Variants of a nanobody against a DUF7660 domain-containing protein

The surface covered by this nanobody (VHH), on a DUF7660 domain-containing protein from Flavobacteriaceae, was mostly helical. It ran from a cluster of acidic side chains to a patch of tyrosines and small nonpolar residues, with an adjoining loop supplying another tyrosine and a glutamate. All structures and binding outcomes described here were predicted by computer, and none was measured.

Target sequence: MINIHSRKEFINFLEGLLKEYPENWENHKMEDFLEAMIRYSDAVQQYYKNTDQGINADEAQWKVFADIIKGASMYE

Starting nanobody: DVQLVESGGGLVQAGGSLRLSCAASGFTFSKSNMYWGRQAPGKGREWVSDIKGLTRKKKYASSVKGRFTISRDNAKNTLYLQMNNLKPEDTALYYCVKKGLPGFPGFTDVWGQGTQVTVSS

Computed backbone of the complex, before any changes:
């Protein structure tokens, strides 16, 4: 579970994700990454319901962006 | 509730062709990544081919490349596998699979019941 509540924490998250590239990323092409971003964005509200997190994904927030990006980069 | 119903399997002689279909419901088919898997008698499940929903990019296992063609009709919510030049080693139960979203609990792959393909020599 990712706990990111600030711009600084989000930057640190991205730096960590970059250190995992390319070995631990599943999507290496921009098209494939954007395709995956769409699928994870579509599912993220249900993910929060499934894990009882009480997060409204329609509200822009750092955690929501980070969860989507991690899914789309590392998992597909 | 996701449903995947495969059809089009059967008995065919080596060198023959079959076209498998998978009727999908209960989800947004056009956005979903789909694949065909198979399981030969006494063997584990094997990935055969996948196709992305949005980009339509296709991939194939080396054992079927050039012989099998995956396709989809998003208007009919249907996934297809055209199998040409069939070999006895292609004998298996073929499954339609909706690919999940790794890292998100509750979004695991969903498998159909399968359709049997038997290739005689």

Residues are numbered sequentially along each chain, without an antibody numbering scheme. In the starting model, the binder's CDR1 and CDR2 faced the charged stretch from target Glu31 to Asp42. CDR3 lay across target Tyr40, Ala43, Val44 and Tyr47 and reached the loop residues Tyr75 and Glu76. Each design was made from the best so far, the incumbent, and compared with it.

The first design, K57R/F107L, was predicted to be neutral. Arginine at CDR2 position 57 preserved the salt bridges to target Glu31 and Asp32, although it came near the like charge of target Lys29. In CDR3, Phe107 had rested against target Ala43, Gln46 and Tyr47, which the smaller leucine only grazed. The starting design remained the incumbent.

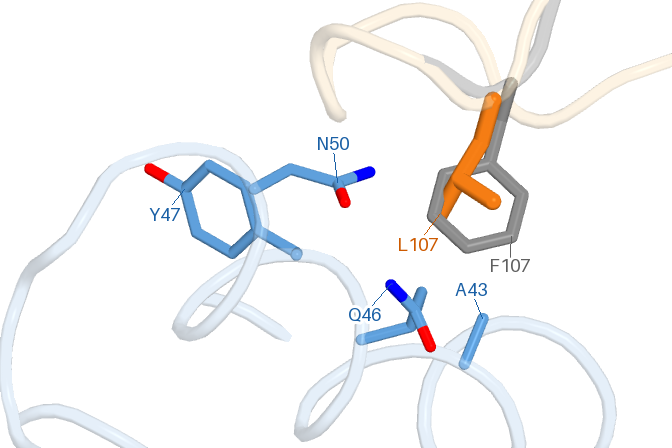
F107L beside target Ala43, Gln46, Tyr47 and Asn50, with the old side chain gray, the new one orange and target residues blue. In every panel, a dashed line is a polar contact in that particular model; the discussion ignores those that don't recur across predictions.

K52L/L54K came out behind in the prediction. The exchange moved a positive charge within CDR2, removing both the lysine that paired with target Glu35 and the leucine that lay against Glu35 and Ile38. The placement of charged and nonpolar groups seemed to matter, but the variant could not be positioned reliably, so its contacts were unknown.

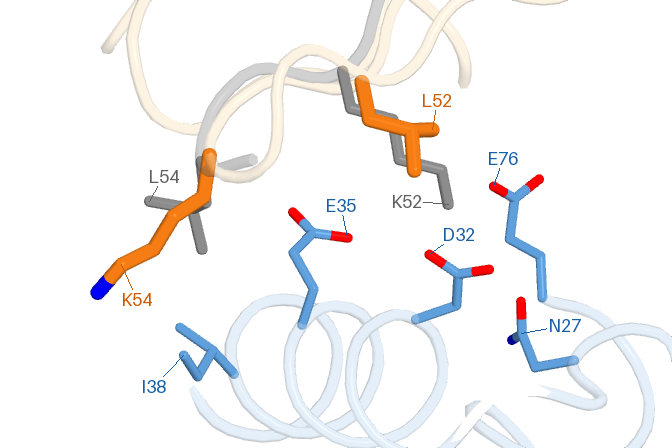
K52L/L54K with target Asp32, Glu35 and Ile38.

F104V was computed to be unfavorable. The ring of Phe104 in CDR3 had sat among target Tyr40, Ala43, Val44 and Tyr47. No dependable model of the new complex emerged, but a short, branched valine was probably unable to span that hydrophobic patch.

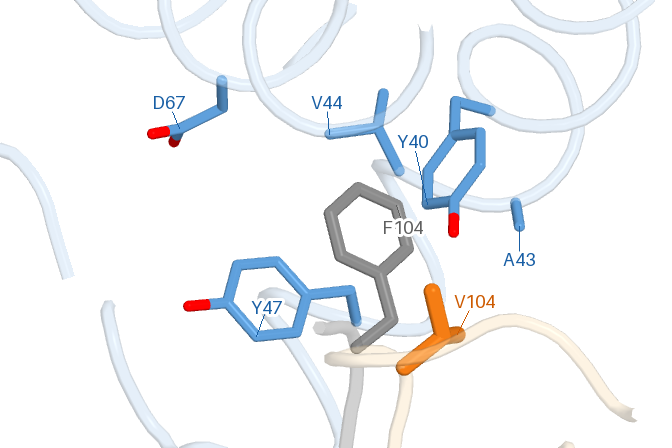
F104V among target Tyr40, Ala43, Val44 and Tyr47.

Isoleucine at the same position, F104I, was inferior by the score. Its binding geometry was uncertain. One more carbon than valine apparently did not replace what the broad, flat ring had offered the two target tyrosines.

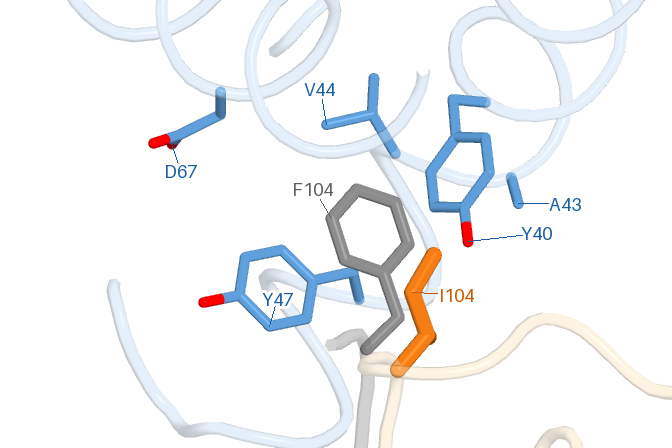
F104I with target Tyr40, Ala43, Val44 and Tyr47.

K57Q/F104M was predicted to be deleterious. Glutamine removed the charge that had paired with target Glu31 and Asp32, while methionine put a flexible chain in place of the aromatic ring. Either could have contributed, and without a trustworthy structure or the single mutations, their effects could not be separated.

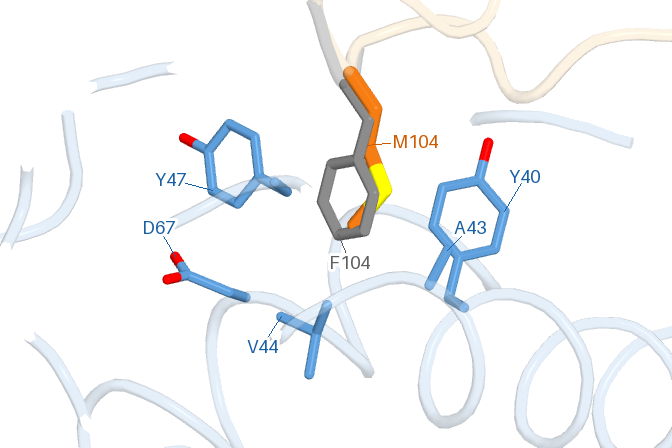
F104M beside target Tyr40, Ala43, Val44 and Tyr47.

K31R, in CDR1, was tolerated in the prediction, without gain. Arginine formed a salt bridge to target Asp42 just as lysine had, in keeping with a conservative exchange. Nearby, binder Asn33 lost its hydrogen bond to target Glu35 at no evident net cost. The incumbent stayed in place.

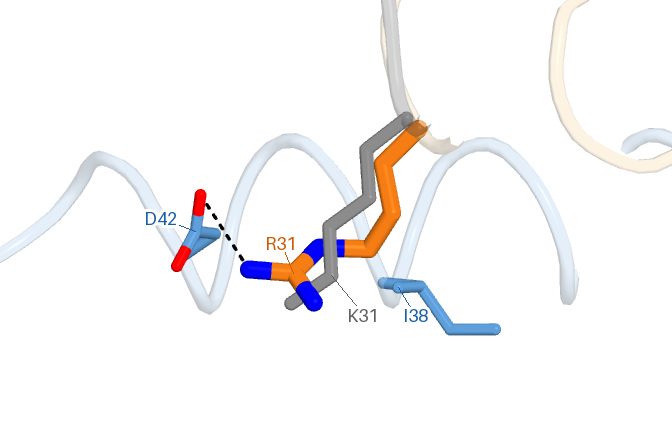
K31R with target Ile38 and Asp42.

The CDR3 pair P102K/F104L came out behind in the prediction. Pro102 had touched target Tyr75 and made a backbone hydrogen bond to Tyr40. Because proline restricts the backbone, its replacement may have loosened the loop just as the Phe104 ring was lost, though the modelled complex was too uncertain to show this.

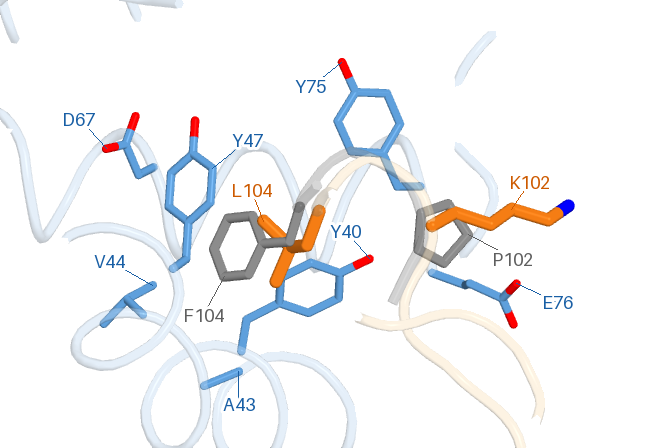
P102K/F104L with target Tyr40, Tyr47, Tyr75 and Glu76.

G103L was predicted to be neutral. Glycine had only brushed target Tyr47 and Tyr75, whereas leucine settled against Tyr40, Lys70, Gly71 and Tyr75. Binder Lys59 and Lys99 also gained polar contacts with target Glu76. The contacts did not explain why this fuller interface brought no advantage, and the mutation was not kept.

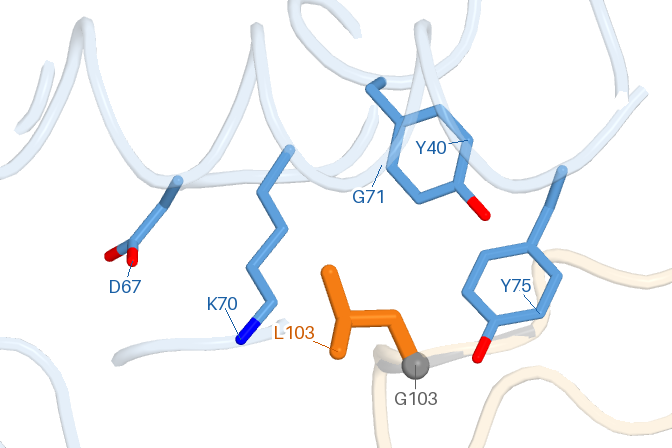
G103L among target Tyr40, Lys70, Gly71 and Tyr75.

P102L/F104L was computed to be strongly unfavorable. It again removed the proline beside target Tyr75 and the ring on the hydrophobic patch, and it yielded no reliable arrangement of the two proteins. Since P102K/F104L had lost less, leucine appeared to suit position 102 less well than lysine, at least alongside Leu104.

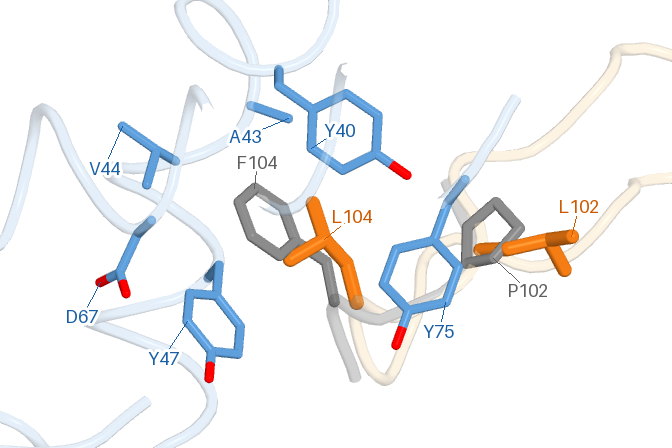
P102L/F104L with target Tyr40, Val44, Tyr47 and Tyr75.

N33I came out ahead in the prediction and became the incumbent. Asn33 in CDR1 had hydrogen-bonded to target Glu35 and leaned on Arg39. Isoleucine gave up that bond and lay against both Arg39 and Glu76, while the backbone of binder Leu54 acquired a hydrogen bond to Glu35. Binder Lys31 and Lys52 also gained packing against their acidic partners. Charged side chains have nonpolar stems, and covering these plausibly served better than an amide hydrogen bond made in competition with water.

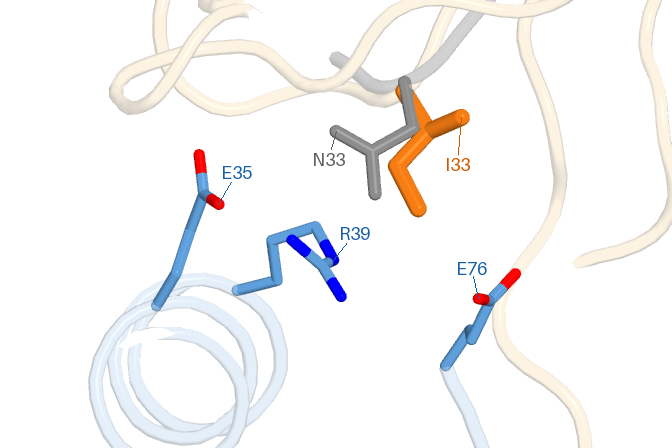
N33I with target Glu35, Arg39 and Glu76.

On this new background, I33R/G53K was predicted to be severely damaging. It replaced the isoleucine lying on target Arg39 and Glu76, along with a CDR2 glycine whose backbone bonded to Glu35. The variant had no well-defined placement. Repulsion from Arg39 and crowding at the former glycine were both possible causes.

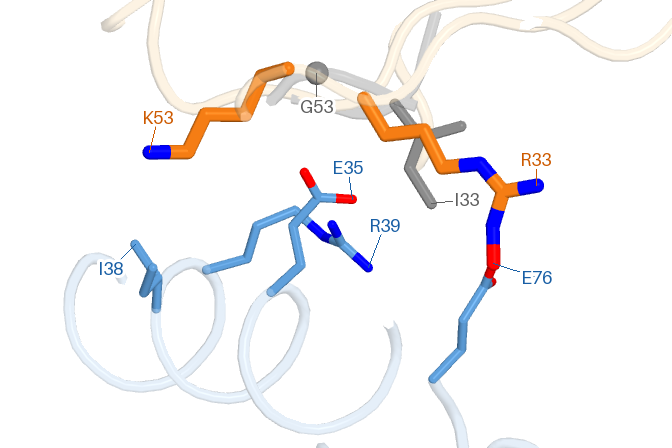
I33R/G53K beside target Glu35, Ile38, Arg39 and Glu76.

The charge reversal K31D was level with the incumbent by the score. Aspartate lost the salt bridge to target Asp42 and put a like charge next to it, but made contact with Ile38 and Arg39, while binder Thr28 gained a hydrogen bond to Asp42. The salt bridge was apparently either worth little or readily compensated.

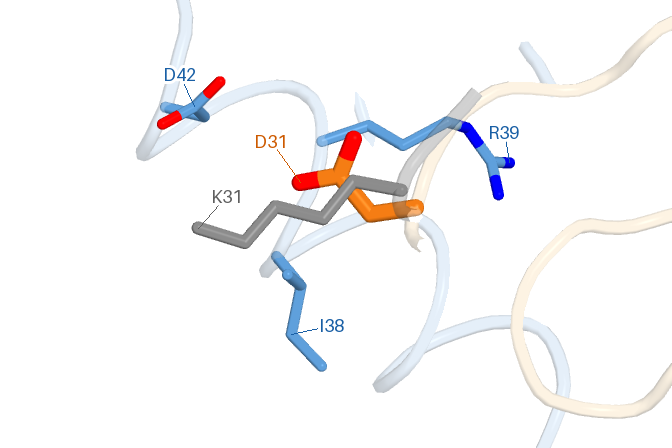
K31D with target Ile38, Arg39 and Asp42.

K99R was computed to be neutral and was not carried forward. Both side chains formed a salt bridge from CDR3 to target Glu76, suggesting that this loop residue accepted either form of positive charge.

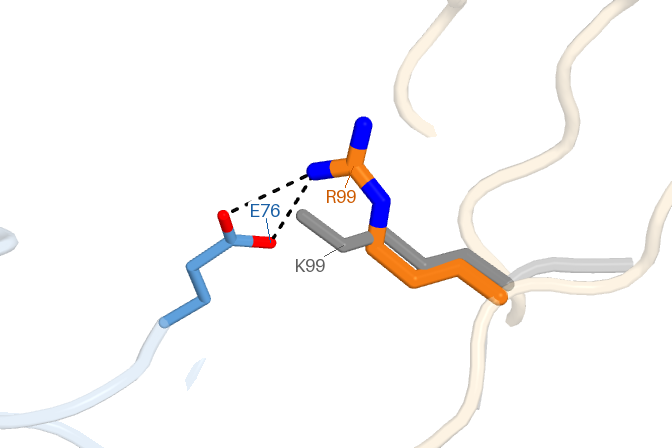
K99R beside target Glu76.

F104S fell far behind in the prediction. Small, polar serine offered almost none of the surface with which phenylalanine had covered target Tyr40, Ala43, Val44 and Tyr47. Its own contacts could not be assigned, but the result agreed with the valine and isoleucine designs in pointing to a need for the large ring.

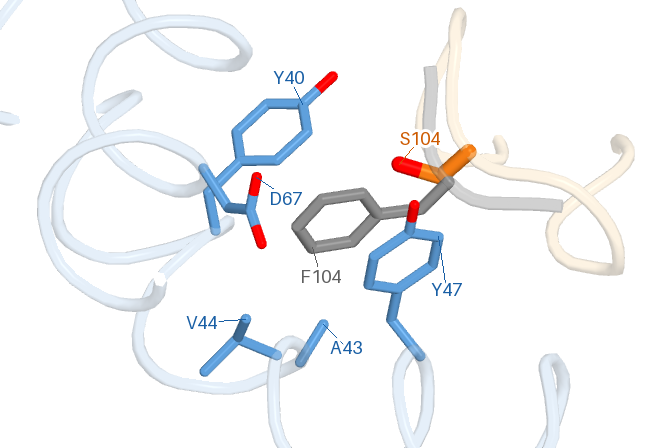
F104S among target Tyr40, Ala43, Val44 and Tyr47.

L54R was markedly inferior by the score. Arginine kept the backbone hydrogen bond to target Glu35 but lost leucine's nonpolar contact with Ile38. Binder Thr55 also lost its backbone bond to Glu35, and binder Lys31 and Ile33 no longer pressed against target Asp42 and Glu76, respectively. Despite the acidic surroundings, this position seemed to call for a hydrophobic partner for Ile38.

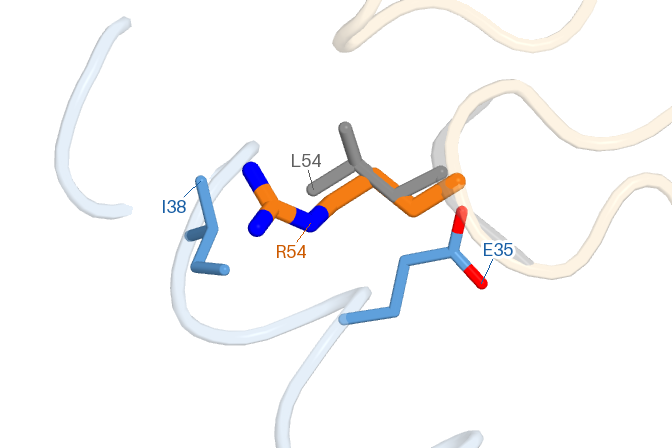
L54R with target Glu35 and Ile38.

K31N was predicted to be tolerated, leaving the incumbent unchanged. Asparagine rested against target Ile38 and Arg39 and made no salt bridge to Asp42. Positive, negative and uncharged residues had now fared alike at position 31, so charge appeared to count for little there.

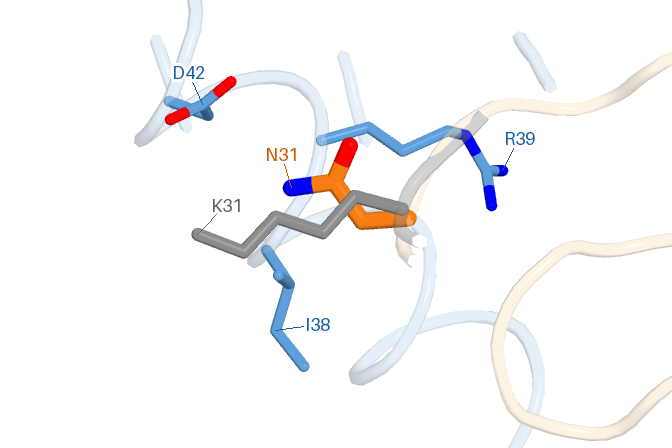
K31N beside target Ile38, Arg39 and Asp42.

K31Y was computed to be favorable and joined N33I in the incumbent. Tyrosine contacted target Ile38 and Asp42, as lysine had, without the salt bridge. A broad, rigid ring may have covered this part of the helix better than the other side chains tried. Contacts also shifted farther away: the backbone hydrogen bond to target Tyr40 passed from binder Pro102 to Gly103, binder Lys59 lost its salt bridge to Glu76, and binder Pro105 lost its packing against Tyr47.

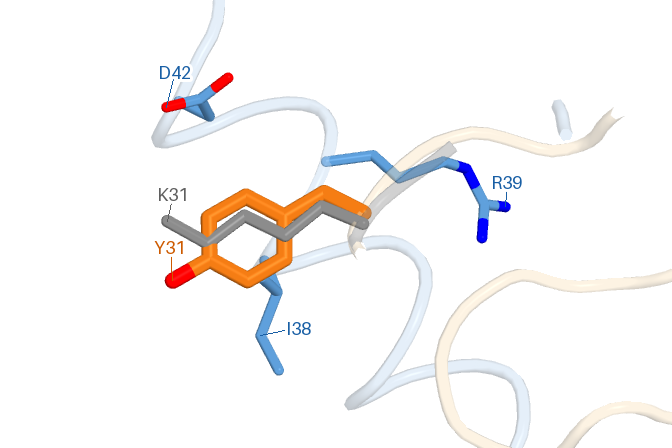
K31Y with target Ile38, Arg39 and Asp42.

K52R/L101P was predicted to be advantageous, and both mutations were carried forward. In the incumbent, Lys52 had paired with target Asp32 and touched Glu35. Arginine paired instead with Glu76, despite approaching target Arg39. Proline at 101 kept leucine's contact with target Tyr40 but not with Arg39. Binder Lys59 and Pro105 recovered their lost contacts and Pro102 reached target Glu76, although Gly53 lost its backbone bond to Glu35. Fuller engagement of Glu76 or a stiffer CDR3 could have accounted for the gain, but neither mutation was tested alone.

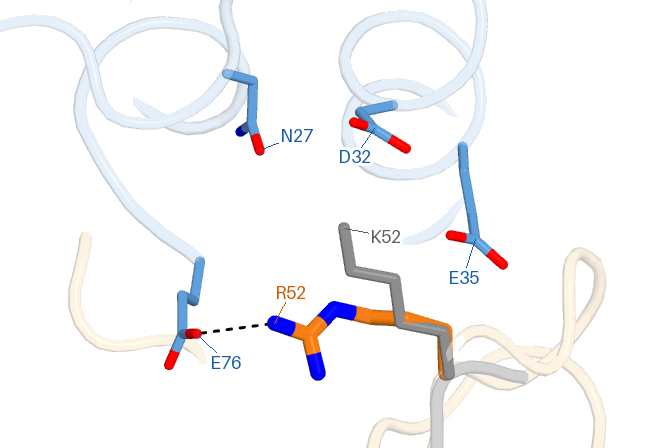
K52R with target Asn27, Asp32, Glu35 and Glu76.

T28Q/R56I came out behind in the prediction. Binder Thr28 and Arg56 had made only glancing contact with target Asp42 and Glu35, respectively, and neither replacement touched the target consistently. Binder Tyr31 and Arg52 even gained interactions, so the contacts left the decline unexplained.

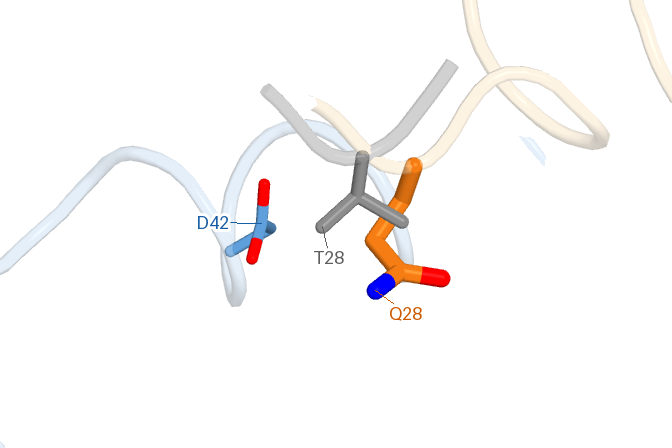
T28Q with target Asp42.

The best design overall carried K31Y/N33I/K52R/L101P. It was far superior to the starting nanobody by the score, and its interface was modelled with confidence.

Final nanobody: DVQLVESGGGLVQAGGSLRLSCAASGFTFSYSIMYWGRQAPGKGREWVSDIRGLTRKKKYASSVKGRFTISRDNAKNTLYLQMNNLKPEDTALYYCVKKGPPGFPGFTDVWGQGTQVTVSS

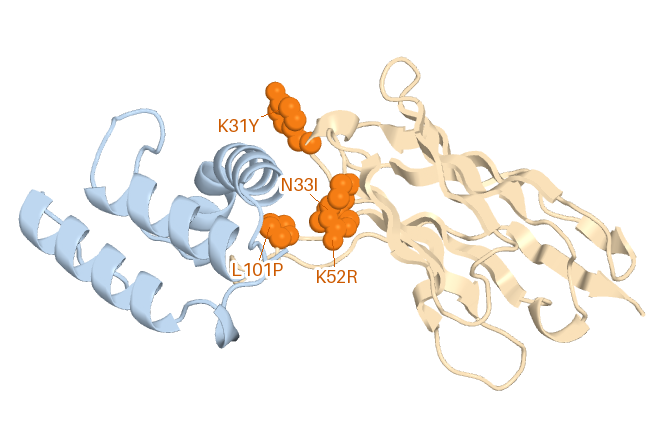
The whole final complex, with the target pale blue, the binder pale orange and the side chains of K31Y/N33I/K52R/L101P as orange spheres.

Taken together, the predictions favored a binder that covered the target's nonpolar surface, even within its charged region. In CDR3 this meant phenylalanine at 104, over target Tyr40, Ala43, Val44 and Tyr47, in a loop with prolines at 101, 102 and 105 and backbone hydrogen bonds to target Tyr40 and Asn50. Around target Ile38 and Arg39, the preferred binder residues were an aromatic tyrosine at 31, a branched, nonpolar isoleucine at 33 and leucine at 54. Positive charges were accommodated where they had specific partners, with binder Lys57 facing target Glu31 and Asp32, and binder Arg52, Lys59 and Lys99 gathered around target Glu76.

The predictions disfavored smaller aliphatic or polar residues at 104 and a positive charge in place of Leu54. On the weaker evidence of paired mutations, they also argued against basic residues at 33 and 53 and against replacing Thr28 and Arg56 together. An added contact or salt bridge was no assurance of a predicted gain, and the acidity of the target did not justify putting a positive charge where a hydrophobic side chain already fitted.